# A helical minibinder against an Asgard ferredoxin:thioredoxin reductase

The starting design is a 70-residue, four-helix binder that lays helix 1 across its target, a ferredoxin:thioredoxin reductase from the Asgard group.

Target sequence: MKEKTAEDVSKYVKQVADKRGWILHPNDDGTLDMLVDGLKDYYNRVGYFNCPCRDSYEDMKFDRDIMCPCDYAQPDIDEFGRCYCALFLDPDFDFKVEIEMIPERRPEEKW

Starting binder: NRREREVKHIHRMVIGHVATALHDMGIKLSRKQIRRLTRKVAEKFLDAGLVTARHFNDKAITARLVREAL

Computed backbone of the complex, before any changes:
Amino acid sequence: MKEKTAEDVSKYVKQVADKRGWILHPNDDGTLDMLVDGLKDYYNRVGYFNCPCRDSYEDMKFDRDIMCPCDYAQPDIDEFGRCYCALFLDPDFDFKVEIEMIPERRPEEKW
Amino acid sequence: NRREREVKHIHRMVIGHVATALHDMGIKLSRKQIRRLTRKVAEKFLDAGLVTARHFNDKAITARLVREAL
Repeated sequence: MKEKTAEDVSKYVKQVADKRGWILHPNDDGTLDMLVDGLKDYYNRVGYFNCPCRDSYEDMKFDRDIMCPCDYAQPDIDEFGRCYCALFLDPDFDFKVEIEMIPERRPEEKW
Repeated sequence: NRREREVKHIHRMVIGHVATALHDMGIKLSRKQIRRLTRKVAEKFLDAGLVTARHFNDKAITARLVREAL
């Protein structure tokens, strides 16, 4: 397995956002860089883009729903304007609103 | 109670970062041990007022709070 760089991961998440019609979190305070770094660390550890906010089983069979973009991203964006870790946003997201804690949509039995 | 809900939310937001920090430190814990440690870490995030996406995704904050909770 070849390790990915932050640049590789930045390109990946941009491609995902463009394909899905989402935008990425701004980087004014370094948040996007931190999210990218978290995905990179997980990929280089487990071989797939595990959600940075969620623990990994280190077995893709059990983590398929939280591989970025996770199964919960679109419903969370539809309801709250952002995904769970804030990486992906609705294009019309109002950045003047403080980010509230989004409830976990992942079923308890998977966690 | 409100504190319990807030700690639970933070716990779920940061457990992946805690696991990653432990891995980077070379510390092997079970999933159950990681959950218990992360509760302590989540309480530290809350008590310090570090409650935004910016804070939860900050690797340096997580590493510091993990070291304090160990």

Helix 1 runs past the target's Met101, Tyr84 and the loop from Pro52 to Asp55. Helix 2 reaches the target's terminal Trp111, while helices 3 and 4 approach its Asp29 and the helix bearing Met34, Asp37 and Asp41.

All structures and binding outcomes here are computational estimates, and none has been measured. Each round makes one or two swaps in the parent, the best design so far, and is compared with it.

## Helix 1 and the target's acidic helix

The binder's Arg12 contacts the target's Tyr84, Glu104, Glu108 and Trp111, and its Lys59 forms salt bridges to the target's Asp37 and Asp41. What happens with R12Y and K59T?

Predicted affinity is lower. The pose shifts, Tyr12 lies against the target's Tyr84 and Met101, and Thr59 has no lasting partner. Lost charge pairing is a plausible cost, though neither swap is tested alone.

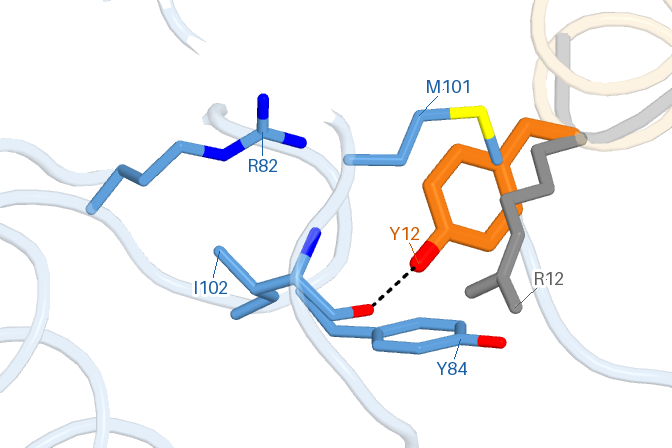
R12Y near the target's Tyr84 and Met101, with the old side chain in gray, the new in orange and target residues in blue. Dashes in these pictures mark polar contacts in a single prediction; the description keeps to bonds found in a majority of the models.

In helix 1, the binder's His11 has no steady partner, and Ala19 only grazes the target's Tyr42, Arg45 and Asp55. How do H11M and A19S fare?

The pair is predicted to stabilize the complex and enters the parent. Met11 rests against the target's Trp111, and Ser19 hydrogen-bonds to its Arg45 and Asp55. A nonpolar contact and a small hydroxyl in a polar site could both help.

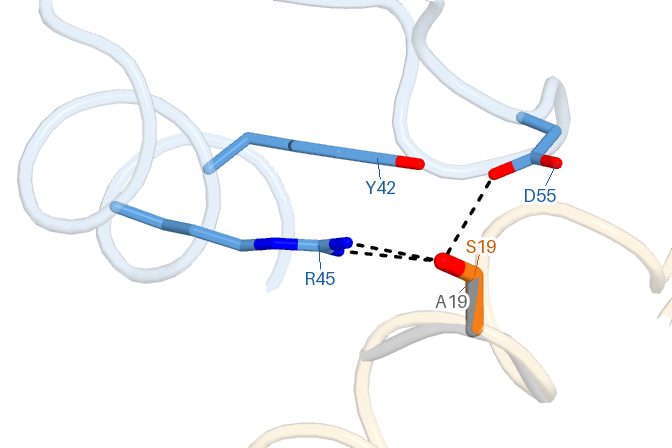
A19S with the target's Tyr42, Arg45 and Asp55.

The binder's loop residue Asp58 touches the target's Met34, next to Lys59 and its salt bridges. What do D58R and K59W do?

Predicted binding is greatly reduced, and the model finds no reliable placement. Tryptophan cannot pair with the target's aspartates, and either larger side chain might crowd the site.

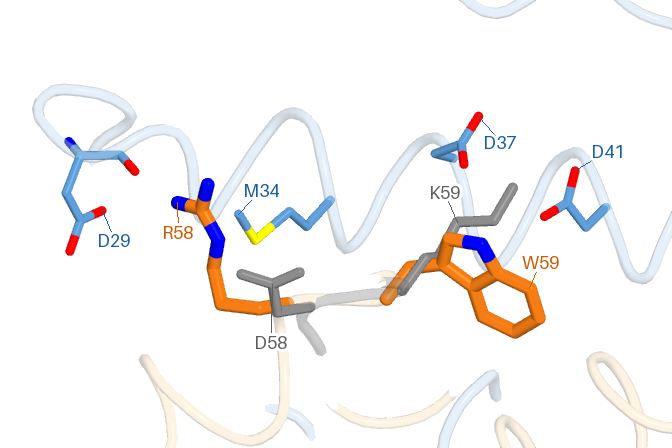
D58R and K59W overlaid on the parent's pose, near the target's Met34, Asp37 and Asp41.

What about K59R alone, which keeps a positive charge facing the target's Asp37 and Asp41?

It is predicted to destabilize the complex. Arg59 pairs only with Asp41. Charge is apparently not enough, and lysine's slimmer tip may fit better.

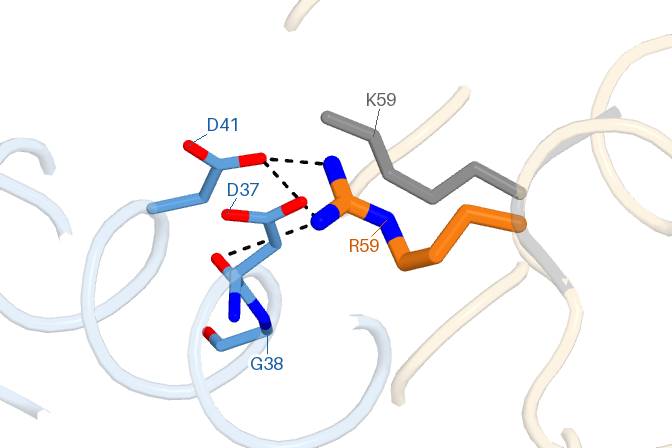
K59R beside the target's Asp37 and Asp41.

## Along helix 1 and out to the neighboring helices

The binder's Met13 now nestles against the target's Tyr84 and Met101. How does M13I compare?

Predicted affinity is lower. Ile13 touches the same residues, so the contacts do not explain the drop. Flexible methionine may mold to this surface better than a branched side chain.

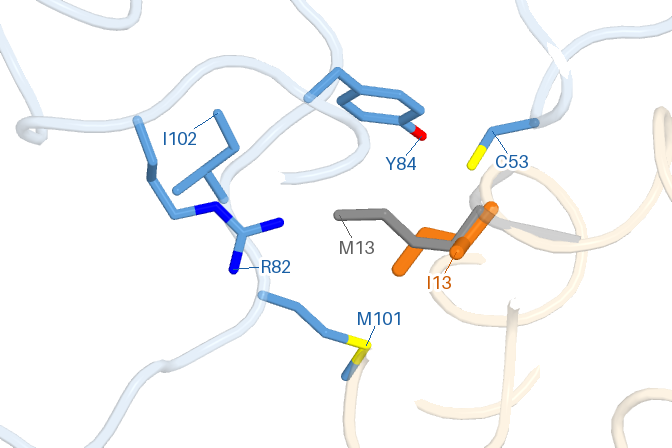
M13I with the target's Tyr84 and Met101.

The binder's Gly16 and His17 make backbone hydrogen bonds to the target's Cys53 and Pro52, respectively, and His17 leans against both. What follows from G16D and H17N?

The pair is predicted to destabilize the complex severely, leaving the pose uncertain. Glycine probably lets the backbones approach more closely than aspartate would, but Asn17 may share the blame.

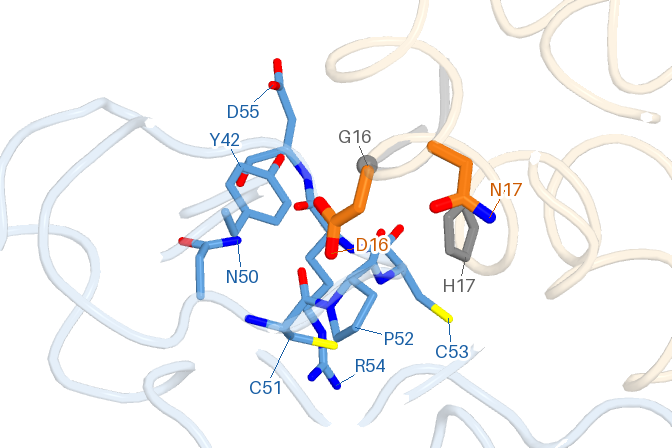
G16D and H17N overlaid on the parent's pose, by the target's Pro52 and Cys53.

The binder's loop residue Val51 has no regular partner, while Lys59 bridges the target's Asp37 and Asp41. What if V51T accompanies K59R?

Predicted binding is reduced. Thr51 stays free of the target, and Arg59 reaches both aspartates but sits near the target's like-charged Lys40. Arginine thus seems less suitable even with both salt bridges formed.

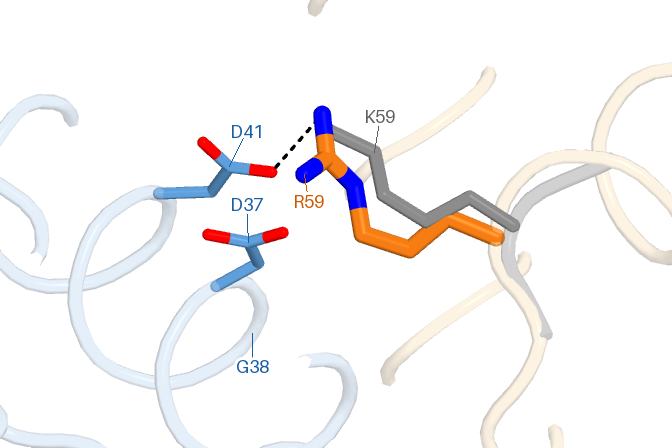
K59R near the target's Asp37, Gly38 and Asp41.

The binder's Ser19 hydrogen-bonds to the target's Arg45 and Asp55. What is the effect of S19K?

Predicted affinity is far lower, with no dependable pose. A site that accepts alanine and serine probably lacks room for lysine, whose charge could also repel Arg45.

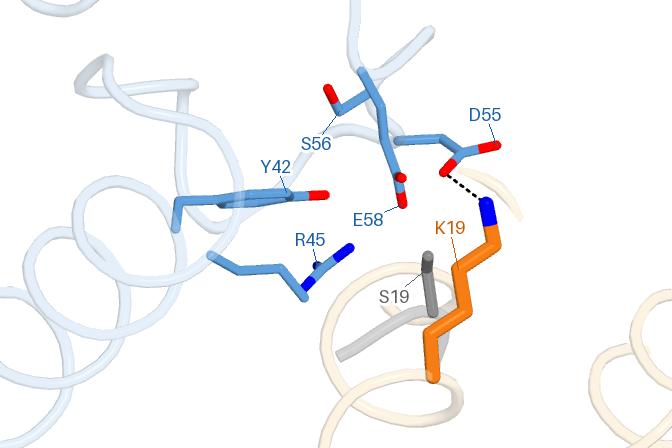
S19K among the target's Tyr42, Arg45 and Asp55.

The binder's His23 lies against the target's Arg45, and Lys59 holds the acidic pair. How do the nonpolar swaps H23M and K59F behave?

Predicted binding falls sharply, and the binder cannot be placed with confidence. Phenylalanine gives up the salt bridges, a likely cost, while the effect of Met23 remains unresolved.

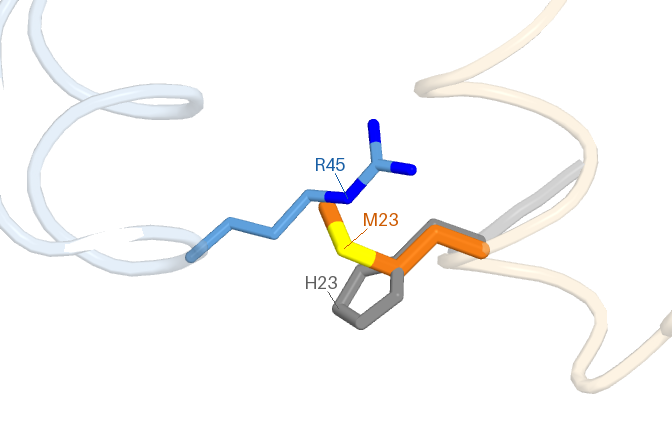
H23M overlaid on the parent's pose, beside the target's Arg45.

## Around the target's Asp55 and C-terminal tail

In helix 2, the binder's Arg31 forms a salt bridge to the target's Asp55, hydrogen-bonds to its Ser56 backbone and touches its Tyr57, with like-charged Arg106 nearby. What does R31Y bring?

It is predicted to destabilize the complex strongly, and no trustworthy pose emerges. Tyrosine presumably cannot replace arginine's combination of charge, reach and hydrogen-bond donors.

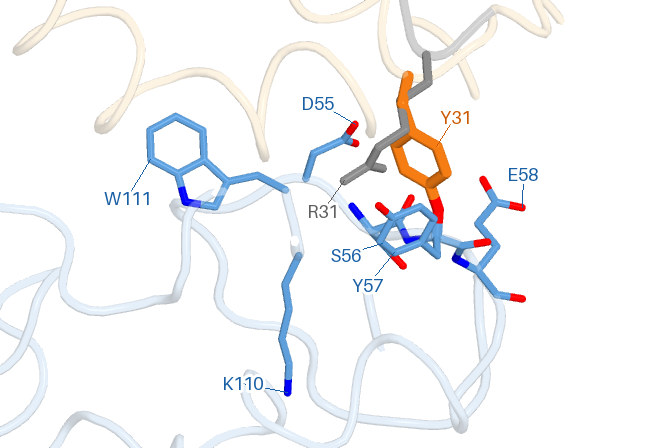
R31Y near the target's Asp55, Ser56 and Tyr57.

The binder's Arg12 engages the target's Tyr84, Glu108 and Trp111, and Met13 covers its Tyr84 and Met101. What comes of R12F with M13D?

Predicted affinity is much lower, and the arrangement is unresolved. Phenylalanine removes a charged partner and aspartate puts a charge against a largely nonpolar surface, so either could be responsible.

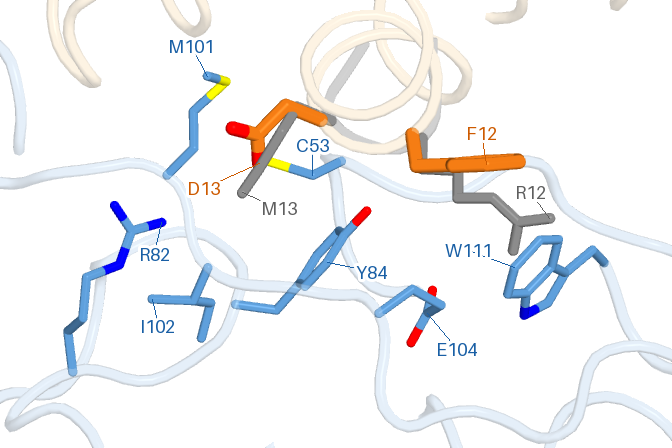
R12F and M13D with the target's Tyr84, Met101 and Trp111.

The binder's Ile15 touches the target's Arg54, Asp55 and Trp111, and the binder's own Arg54, in helix 3, touches the target's Asp29. Where do I15T and R54Q lead?

Predicted binding is essentially unchanged, and the parent stays. Thr15 keeps only Asp55, while Gln54 hydrogen-bonds to the Asp29 backbone and reaches the target's Met34. Gains and losses may cancel.

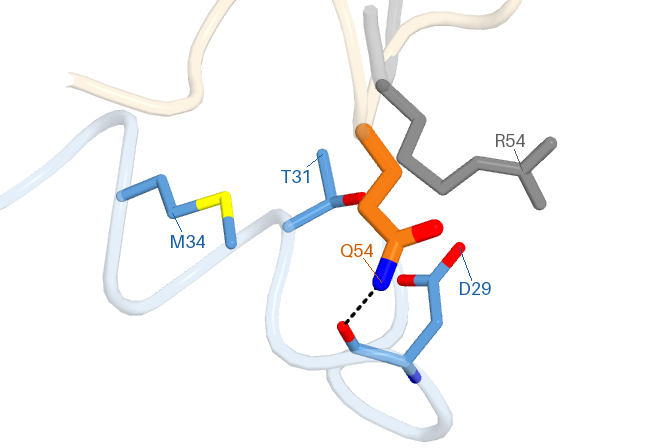
R54Q with the target's Asp29, Thr31 and Met34.

## The binder's loops and the face of helix 1

The binder's Val51 makes no persistent contact. How does V51I fare?

Predicted affinity is about the same, so the swap is not kept. Ile51 reaches the target's Glu100, but a nonpolar touch on a charged residue probably adds little.

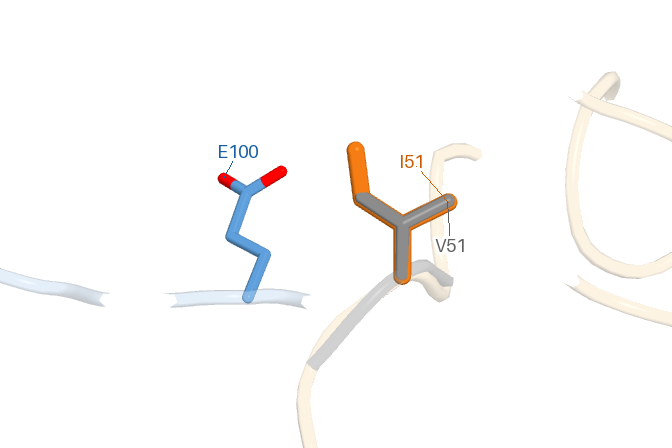
V51I beside the target's Glu100.

The binder's Met13 sits against the target's Tyr84 and Met101, and Thr20 against its Asp41. What happens with M13W and T20K?

Predicted binding is drastically reduced, with no credible pose. Lysine could in principle pair with Asp41, but either enlarged side chain may hold helix 1 off the surface.

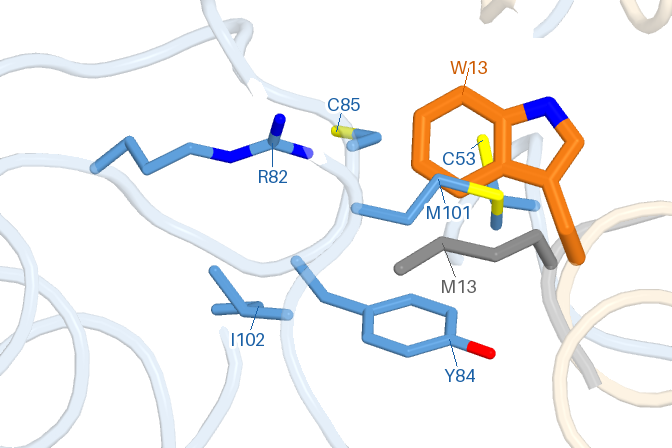
M13W near the target's Cys53, Tyr84 and Met101.

The binder's Met11 touches the target's Trp111, and Asp58 its Met34. What do M11H and D58A do?

They are predicted to destabilize the complex. The pose shifts, His11 loses Trp111, and Ala58 only brushes Met34. This fits a useful role for Met11, although the second swap clouds the comparison.

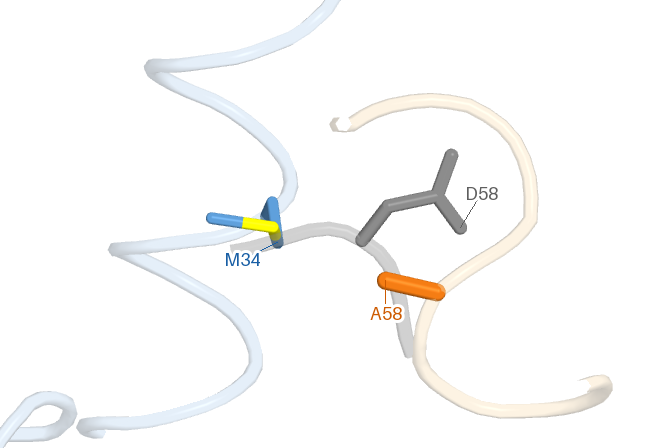
D58A beside the target's Met34.

Early in helix 1, the binder's Lys8 has no stable partner. What does the charge reversal K8E do?

Predicted binding is improved, and Glu8 joins the parent. It merely skims the target's Trp111, so contacts do not account for the gain. Easing repulsion within the binder's strongly basic helix is one possibility.

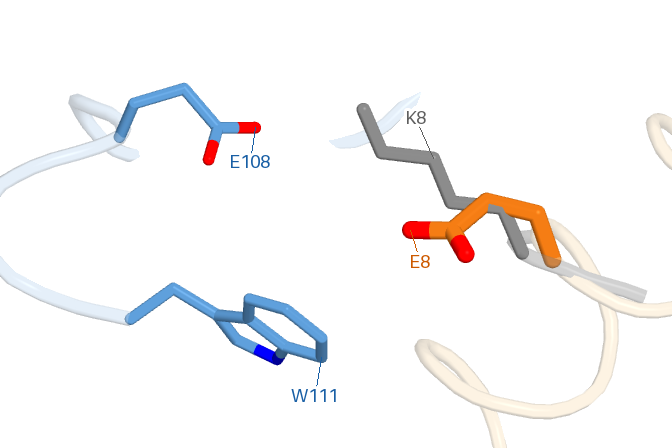
K8E near the target's Glu108 and Trp111.

The binder's His17 lies against the target's Pro52 and Cys53, with a backbone hydrogen bond to Pro52, and Val51 just grazes the target's Glu100. How do H17F and V51T fare?

Predicted affinity is much higher, and both swaps are kept. The pose shifts, and Phe17 settles against the target's Met34 and Gly38, while Thr51 has no steady contact. Glycine's lack of a side chain may leave room for the ring beside methionine. That suggests Phe17 drives the gain, though it is never tested alone.

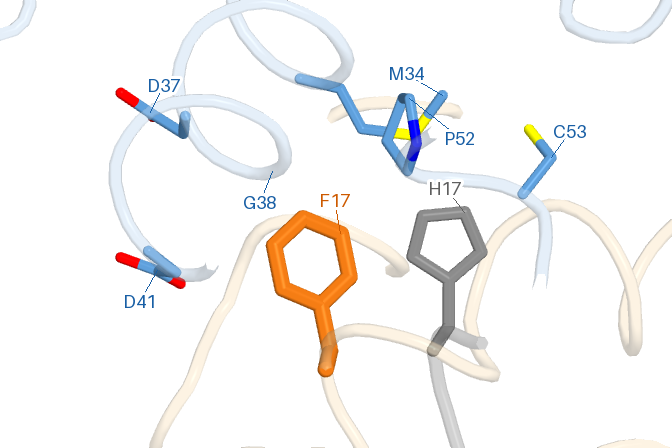
H17F with the target's Met34, Gly38, Pro52 and Cys53.

## The interface as a whole

The best design carries K8E, H11M, H17F, A19S and V51T. Its modelled interface is confident, and its predicted binding is greatly improved over the start.

Final binder: NRREREVEHIMRMVIGFVSTALHDMGIKLSRKQIRRLTRKVAEKFLDAGLTTARHFNDKAITARLVREAL

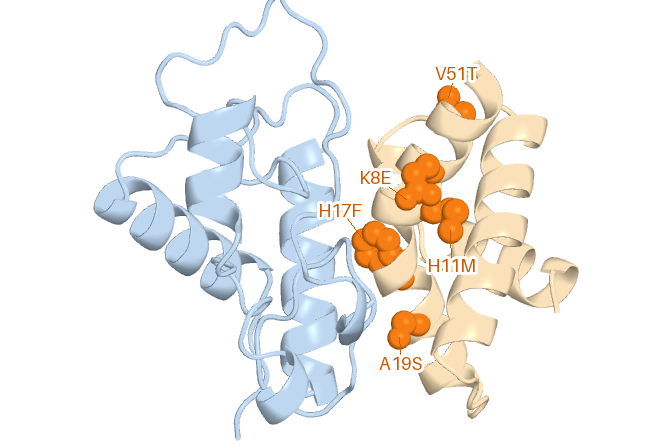
The final complex, with the target in pale blue, the binder in pale orange and the changed side chains as orange spheres.

The predictions favor nonpolar cover for the target's Met34, supplied in the final pose by the binder's Met13, Phe17, Ala53 and Phe56. Around it, they favor the binder's Arg12 at the target's Tyr84, Ser19 at Arg45, Arg31 at Asp55 and Lys59 at Asp41. Glutamate is preferred to lysine at binder position 8. Met11 comes from a favorable pair but has no steady contact in the final pose, and position 51 appears tolerant.

The predictions disfavor lysine at binder position 19, tyrosine at 31, isoleucine at 13 and even arginine at 59. With less certainty, since these swaps come in pairs, they also argue against replacing Gly16, putting bulk or charge at 13 or 20, and removing the positive charge at 12 or 59.